# Fitting a Helical Minibinder to a DUF2268 Protein

A tyrosine projects from one of the target's helices and meets successive turns of the binder. It belongs to a DUF2268 domain-containing protein from Pseudomonadota, at a site that mixes aromatic rings with charged side chains. The structures and binding effects described here may be plausible, but all are computed rather than measured.

Target sequence: MSYMKLHILNAQDKLTAQSEWLNNCLTETYTKASILMNLPSLDIIVKAGTQVIPEKGHLGYSPEPGIVYITVDPENPSFCSNPNNSLERMLAHELHHAARWAGPGYGFSLGEAIVSEGLAGHFTLELFGGEPEPWECLDEVEVQSHILLTRKDWDCTDYDHNAWFYGTSNLPRWLGYTLGFNLVTRFLLANPHLRASTLTNVNAEAFKTLFRTEEP

Starting minibinder, 68 residues: DDAARRRQYALHFLWEVFRLFFAQSDATGDDDDEDARASAAALIREHYDANRGTLTEDDLETTLSALN

This is the structural model for those sequences.
């Protein structure tokens, strides 16, 4: 039986005003996710800090299995208003990764990374609805122009992750995120009884054949 | 095997810092935001220090270089 333990680090009272809200929204998000996926037990540690995404007012990361750190900036207006369930969407993204880490993991190959990120992105929509994140909405023409390269490098384990996902070289920024999101969208349309939450153990190879059917 | 999974996990975080940095840069339209880059570099160094033995100095140098 899995569980979540929330640790709000509040010795200096920087989060006193937000602590009830943080507890409620993070616990509710974990509970929703745990009904849908076989999650590992987690310690979630929240602290106040300024090392956050300015537009969101928070930053989450998982330095080791079973642990999620969340930095929130209590003076950041976006954190305080939390538009579009921003904090909950960030946690949901991390929870899907946590579920995959209990099975096949994030993966080492380009295809595995694309699928892992696509599934995590779809899970946030499964829980909260709304629109995909900006990194999941790269222009269709730009995505299509890289389909052949993606197929060629699908099994590559020494691919340039930063180029594929963050645009540090000749590839568009967010390409891997958008490719993964679109590929999982197509997979789910072809398999309407499945959802991102039911695909925590799926091997990336299962997505490769749908990728090939999008020939220009 | 457990060591490979821990290393994969630690590398995943370094990639998450890039996602967060570049999402910020897209929102401002300023790819040369020195404050954002410095914040990302600080997170990368902190994570490396916490994961010595799993992450190597080459991982750190490669990641910091890609940020520039």
């Amino acid at each position: 039986m899995s569980y979540m333990k929330l640790h709000i680090l509040n010795a200096q009272d920087k989060l006193t005003a937000q602590s009830e809200w943080l507890n409620n929204c993070l616990t509710e998000t974990y509970t929703k996710a745990s009904i849908l996926m076989n999650l590992p037990s987690l310690d979630i540690i929240v602290k106040a800090g300024t090392q956050v995404i300015p537009e969101k007012g928070h930053l989450g990361y998982s330095p080791e299995p079973g642990i999620v750190y969340i930095t929130v900036d209590p003076e950041n207006p976006s954190f305080c208003s939390n538009p579009n369930n921003s904090l909950e969407r960030m946690l949901a993204h991390e929870l899907h990764h946590a579920a995959r880490w209990a099975g096949p993991g994030y993966g080492f190959s380009l295809g595995e990374a694309i699928v892992s990120e696509g599934l995590a992105g779809h899970f946030t929509l499964e829980l909260f609805g709304g629109e995909p994140e900006p990194w999941e909405c790269l222009d269709e023409v730009e995505v299509q122009s890289h389909i052949l390269l993606t197929r060629k490098d699908w099994d590559c384990t020494d691919y340039d992750h930063n180029a594929w996902f963050y645009g540090t070289s000749n590839l568009p920024r967010w390409l891997g995120y958008t490719l993964g999101f679109n590929l999982v969208t197509r997979f789910l349309l072809a398999n309407p009884h499945l959802r991102a939450s039911t695909l925590t153990n799926v091997n990336a190879e299962a997505f490769k054949t749908l990728f090939r059917t999008e020939e220009p | 095997d457990d060591a490979a999974r821990r290393r994969q996990y630690a590398l995943h975080f370094l990639w998450e810092v890039f996602r967060l940095f570049f999402a910020q840069s897209d929102a401002t339209g300023d790819d040369d935001d020195e404050d954002a880059r410095a914040s990302a570099a600080a997170l990368i160094r902190e994570h490396y220090d916490a994961n010595r033995g799993t992450l190597t100095e080459d991982d750190l140098e490669t990641t910091l270089s890609a940020l520039n």

The binder's first helix supplies most of the interface. Its Trp15, Phe18, Arg19 and Phe22 gather around that tyrosine, target Tyr166, while its Gln8, Tyr9 and His12 lie against target Trp101. Each trial mutates the parent, meaning the best design so far.

## Trial 1: Gln24 to Ser

Problem: What happens when binder Gln24, in the first helix, shortens to Ser?

Solution: The mutation is predicted to be tolerated. Gln rests on target Pro54, whereas Ser meets neighboring Glu55. Binder Ala27 loses that glutamate, and binder Asp26 loses its salt bridge to target Arg173, at no evident net cost. The parent stays.

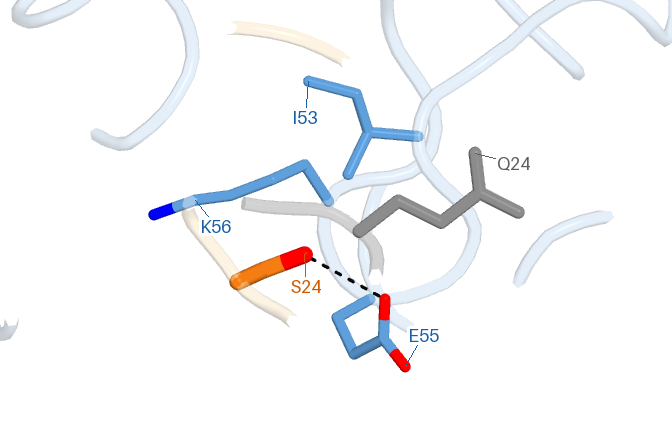
Gln24 to Ser, with the old binder overlaid on the new pose, the old side chain gray, the new one orange, and target Ile53, Glu55 and Lys56 blue. Throughout, dashed lines are the polar contacts of just the one model drawn; the description keeps to bonds found in a majority of the models.

## Trial 2: Ala42 to Tyr

Problem: How does the binder respond when Ala42, in its second helix, becomes Tyr?

Solution: The prediction is essentially unchanged, so the parent is kept. Neither residue makes lasting contact with the target, which probably leaves the added ring nothing to contribute.

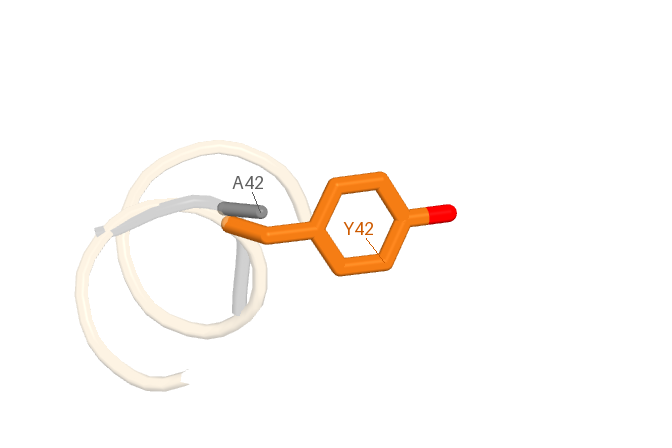
Ala42 to Tyr, with the old binder overlaid on the new pose and no target residue near enough to draw.

## Trial 3: Glu16 to Arg

Problem: What follows from reversing a first-helix charge, binder Glu16 to Arg?

Solution: This variant is a poorer predicted binder and is dropped. Glu16 lies near the like-charged target Glu94, so a positive residue looks attractive, yet with Arg the binder cannot be placed reliably. The longer side chain may not fit, though no contacts are available to confirm this.

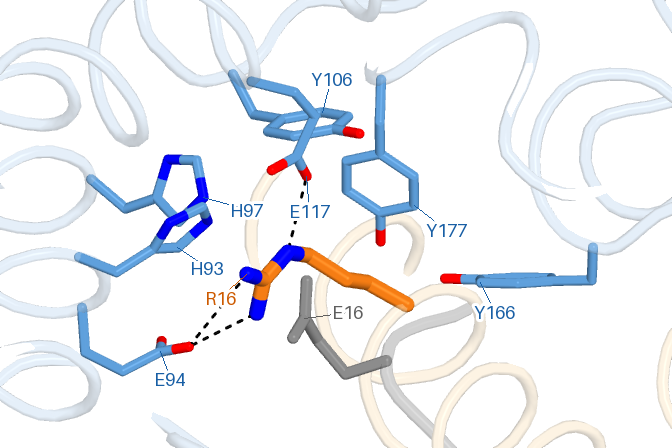
Glu16 to Arg, with target residues including His93, Glu94 and His97.

## Trial 4: Leu43 to Pro

Problem: Does it matter if binder Leu43, in the second helix, becomes Pro?

Solution: The mutation is predicted to be damaging, and Leu stays. Leu only grazes target Leu59, but the Pro variant has no dependable bound arrangement. Proline lacks the backbone hydrogen-bond donor that a helix uses, so the harm may lie in the binder's own fold.

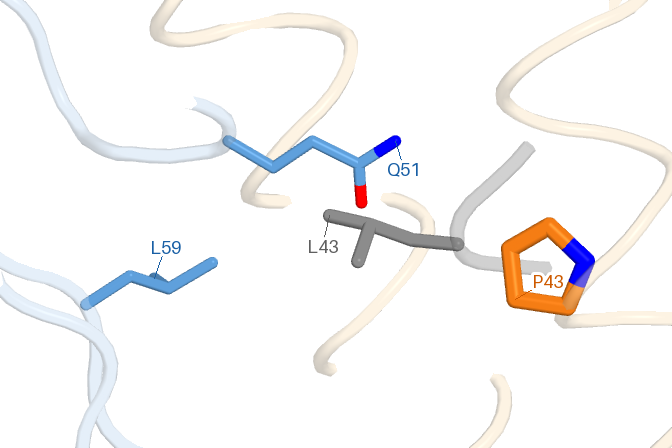
Leu43 to Pro, beside target Gln51 and Leu59.

## Trial 5: Glu46 to Asp

Problem: What does shortening binder Glu46 to Asp do in the second helix?

Solution: It is predicted to be harmless. The charge is preserved and neither side chain steadily engages the target, which likely explains the indifference. The parent is retained.

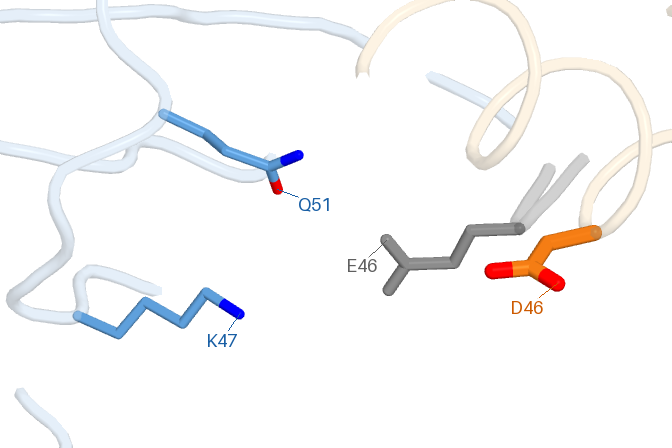
Glu46 to Asp, with target Lys47 and Gln51.

## Trial 6: Phe13 to Trp

Problem: How does a larger ring fare in the first helix, with binder Phe13 changed to Trp?

Solution: It comes out about level in the prediction, and Phe remains. Phe leans on target Tyr61, while Trp also covers Gly60 and Ser62. Binder Ala4 picks up target Phe108 as well, so broader contact need not bring an advantage.

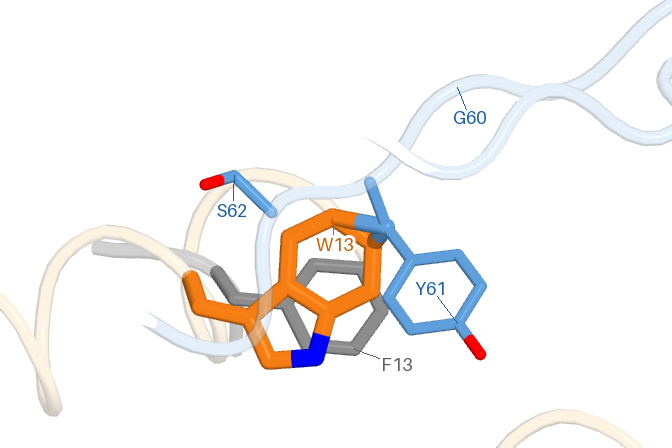
Phe13 to Trp, beside target Gly60, Tyr61 and Ser62.

## Trial 7: Trp15 to Asn

Problem: What if binder Trp15, midway along the first helix, becomes the small, polar Asn?

Solution: The modelled interface deteriorates, so Trp is kept. Its rings lie against target Tyr106 and His161, and it forms a backbone hydrogen bond to target Tyr166. With Asn the binder's placement becomes uncertain, presumably because a small amide cannot replace that broad aromatic surface.

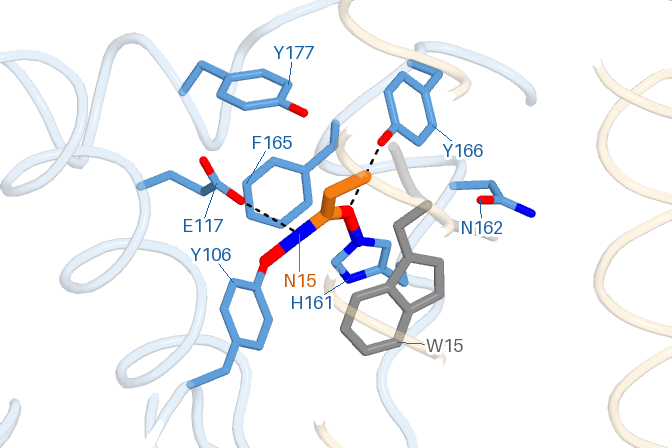
Trp15 to Asn, with target residues including Tyr106, His161 and Tyr166.

## Trial 8: Leu20 to Gly

Problem: What comes of removing a first-helix side chain, binder Leu20 to Gly?

Solution: The mutation is predicted to be advantageous and joins the parent. Leu presses on target Leu59, whereas Gly merely brushes target Ile53. Binder Arg19 gains a hydrogen bond to target His93 and a salt bridge to target Glu117, and binder Ala4 reaches target Phe108. Glycine usually destabilizes helices, but here losing bulk may let the helix settle more favorably.

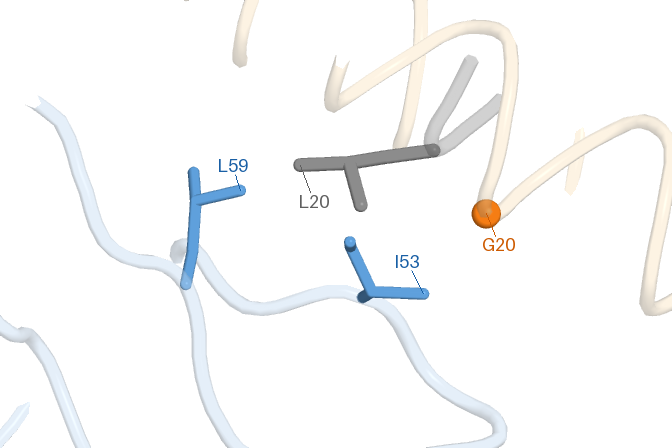
Leu20 to Gly, near target Ile53 and Leu59.

## Trial 9: Ala4 to Tyr

Problem: Near the start of the first helix, what is the effect of binder Ala4 to Tyr?

Solution: The variant comes out behind in the prediction and is set aside. Ala touches target Phe108, and Tyr keeps that contact while adding target Gly107. The contacts do not explain the loss.

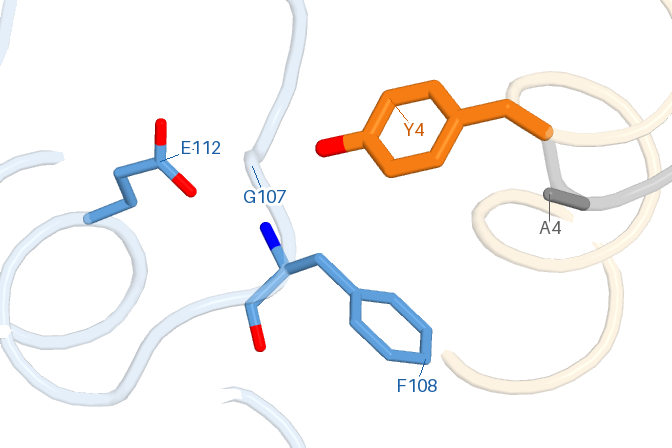
Ala4 to Tyr, with target Gly107, Phe108 and Glu112.

## Trial 10: Arg19 to Gln

Problem: What happens when binder Arg19, in the first helix, becomes neutral Gln?

Solution: The change is predicted to be tolerated, and the parent stands. Gln gives up arginine's links to target His93, Glu117 and Trp135 but still lies against Tyr166 and Tyr177. Binder Asp26 also gains packing with target Trp174. The positive charge therefore seems dispensable in this parent.

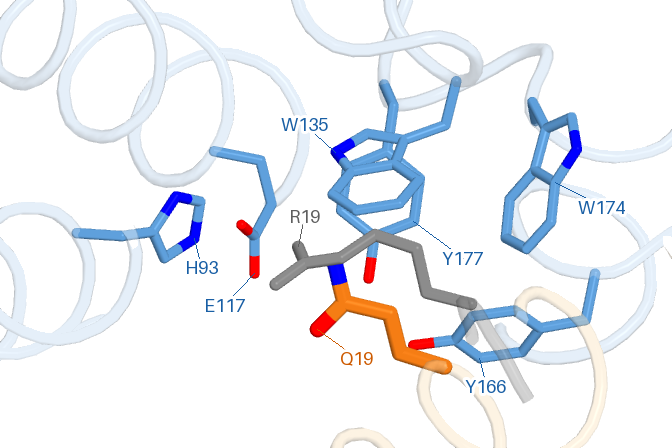
Arg19 to Gln, with target residues including His93, Glu117, Tyr166 and Tyr177.

## Trial 11: Phe22 to Leu

Problem: Farther along that helix, how does binder Phe22 to Leu compare?

Solution: Leu is predicted to be harmful and is not adopted. Both residues meet target Tyr166, Arg173 and Trp174, while binder Phe18 shifts from target Asn162 to Thr168. A flat ring probably matches those aromatic faces and the planar arginine group better than a branched chain does.

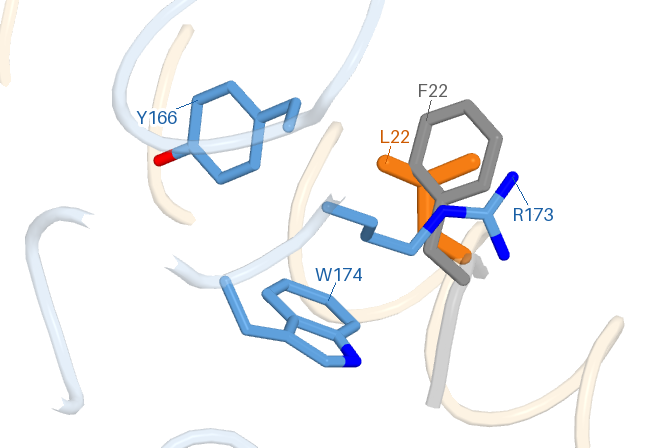
Phe22 to Leu, beside target Tyr166, Arg173 and Trp174.

## Trial 12: Phe13 to Tyr

Problem: What does an added hydroxyl do, as binder Phe13 becomes Tyr?

Solution: The modelled interface holds about steady. Tyr keeps the contact with target Tyr61 and extends to Leu59, but like Trp it brings no clear benefit. The parent keeps Phe.

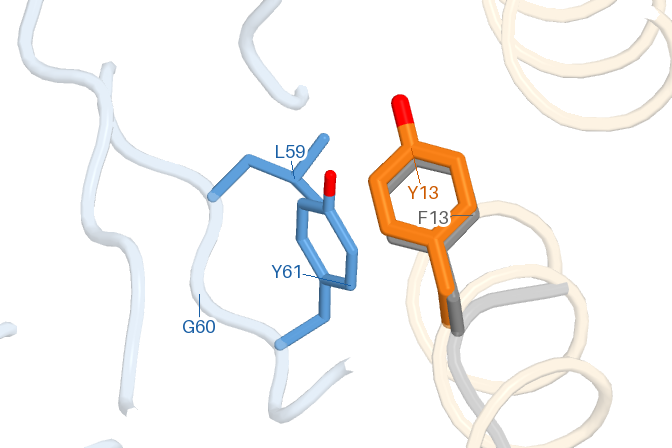
Phe13 to Tyr, with target Leu59, Gly60 and Tyr61.

## Trial 13: Arg19 to Val

Problem: How does the design fare when binder Arg19 becomes the short, branched Val?

Solution: It is a far poorer predicted binder, so Arg stays. Arg reaches target His93, Glu117, Trp135, Tyr166 and Tyr177, whereas the Val variant yields no trustworthy pose. Since neutral Gln is tolerated, the likely cause is lost reach or awkward branching near the backbone, rather than charge alone.

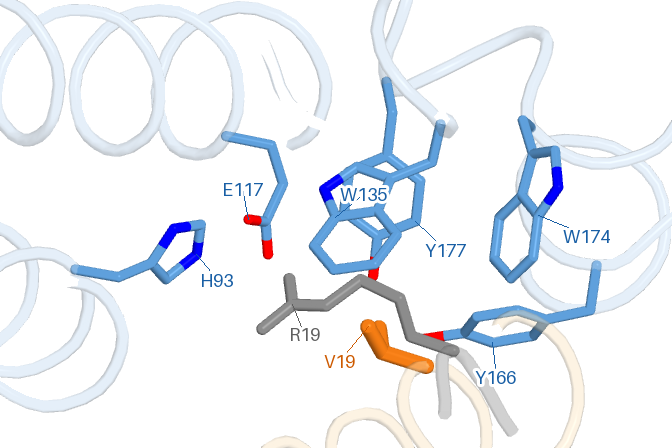
Arg19 to Val, with target residues including His93, Glu117, Tyr166 and Tyr177.

## Trial 14: Phe13 to Val

Problem: What results when binder Phe13 trades its ring for Val?

Solution: The variant comes out far ahead in the prediction and becomes the parent. Val retains target Tyr61 and adds Pro63, and binder Tyr9 gains a hydrogen bond to the backbone of target Ser62. Binder Ala4, His12 and Arg19 lose their respective links to target Phe108, His97 and Glu117. Because Phe, Trp and Tyr perform alike, a compact residue may allow a fit against this strand and loop that rings prevent.

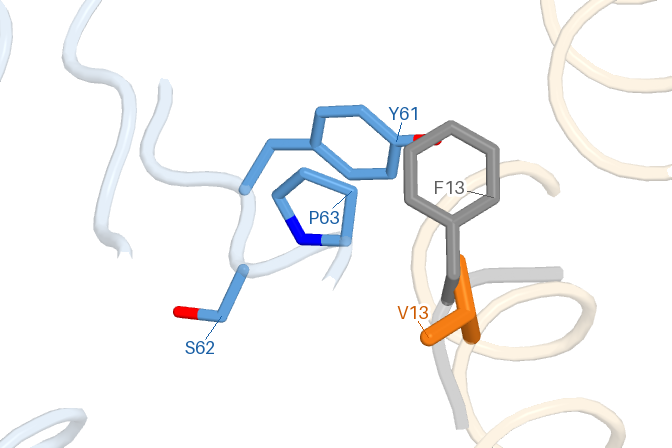
Phe13 to Val, with the old binder overlaid on the new pose beside target Tyr61, Ser62 and Pro63.

## Trial 15: Phe18 to Leu

Problem: What does the first-helix mutation of binder Phe18 to Leu bring?

Solution: It is predicted to be helpful and is carried forward. Phe touches target Asn162 and Tyr166, while Leu keeps only the tyrosine. Binder Gln8 gains a hydrogen bond to the backbone of target Gly107, binder His12 regains target His97, and binder Phe22 exchanges target Thr168 for Arg173. The smaller side chain may help the whole helix seat itself.

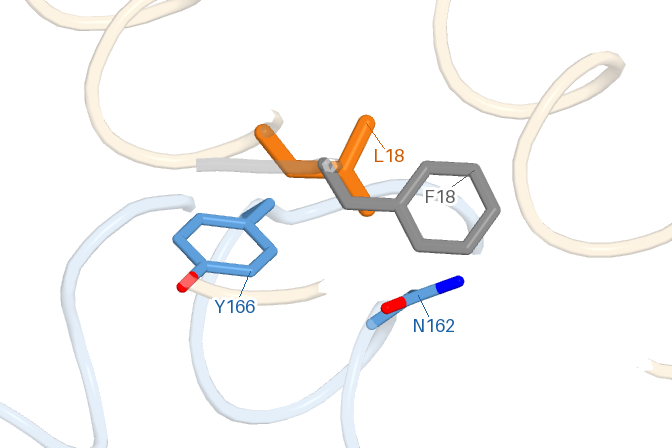
Phe18 to Leu, near target Asn162 and Tyr166.

## Trial 16: Leu18 to Tyr

Problem: What if the binder's new Leu18 becomes Tyr?

Solution: The modelled interface deteriorates sharply, and Leu remains. Both residues rest on target Tyr166, so the contacts leave the drop unexplained. As Phe also trails Leu, a ring may be too bulky here, and its hydroxyl could add a further penalty.

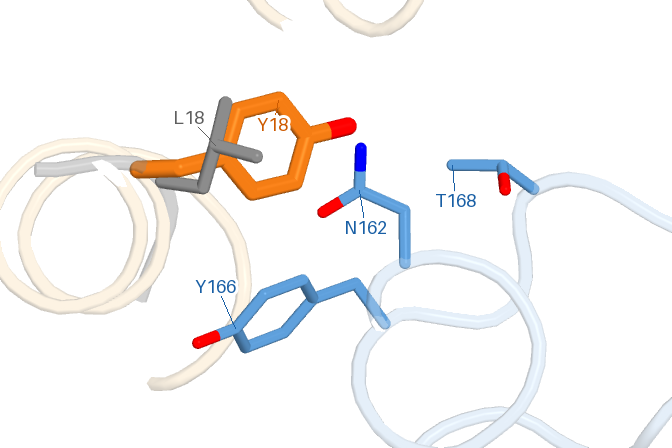
Leu18 to Tyr, with target Asn162, Tyr166 and Thr168.

## Trial 17: Ala23 to Leu

Problem: How does enlarging binder Ala23 to Leu, in the first helix, turn out?

Solution: The mutation is predicted to be harmless, leaving the parent in place. Ala touches target Ile53, and Leu also reaches Trp135 and Trp174. Binder Phe22 gains target Thr168, but binder Val13 loses target Tyr61, and binder Arg19 loses the bonds it makes in this parent to target His93 and Glu94. Gains and losses appear to cancel.

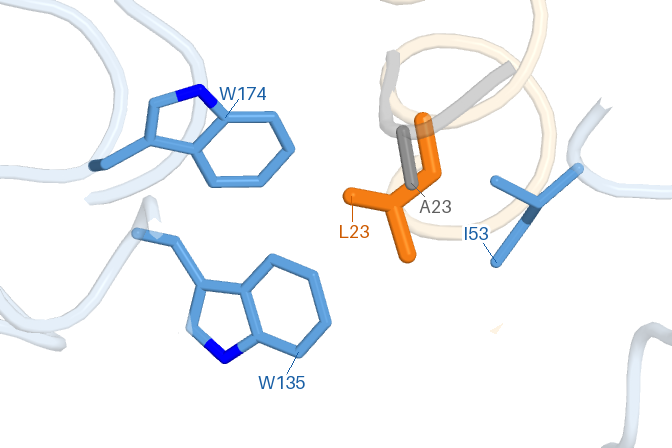
Ala23 to Leu, beside target Ile53, Trp135 and Trp174.

## What the target wants

The best design combines Leu20 to Gly, Phe13 to Val and Phe18 to Leu, and is a far better predicted binder than the start.

Its sequence: DDAARRRQYALHVLWEVLRGFFAQSDATGDDDDEDARASAAALIREHYDANRGTLTEDDLETTLSALN

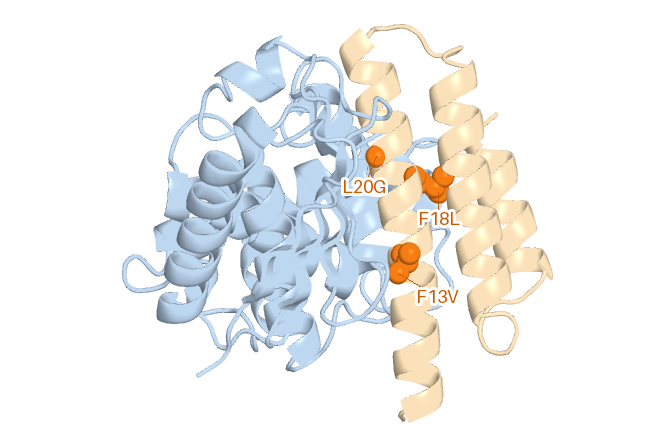
The final complex, with the target pale blue, the binder pale orange, and side chains that differ from the start as orange spheres.

The predictions favor a helix with aromatic anchors at binder Trp15, against target Tyr106 and His161, and at binder Phe22, against target Tyr166, Arg173 and Trp174. Between them, position 19 suits a long polar residue, Arg or Gln. Nearby, they favor less bulk: Val at 13, Leu at 18 and Gly at 20.

Binder Arg5, Gln8 and Tyr9 hydrogen-bond to the target's backbone, and binder Asp26 pairs with target Arg173, although no trial mutates these positions.

The predictions argue against Tyr at binder positions 4 and 18, Asn at 15, Arg at 16, Val at 19, Leu at 22 and Pro at 43. Overall, they seem to reward a well-seated helix more than extra contact from larger side chains.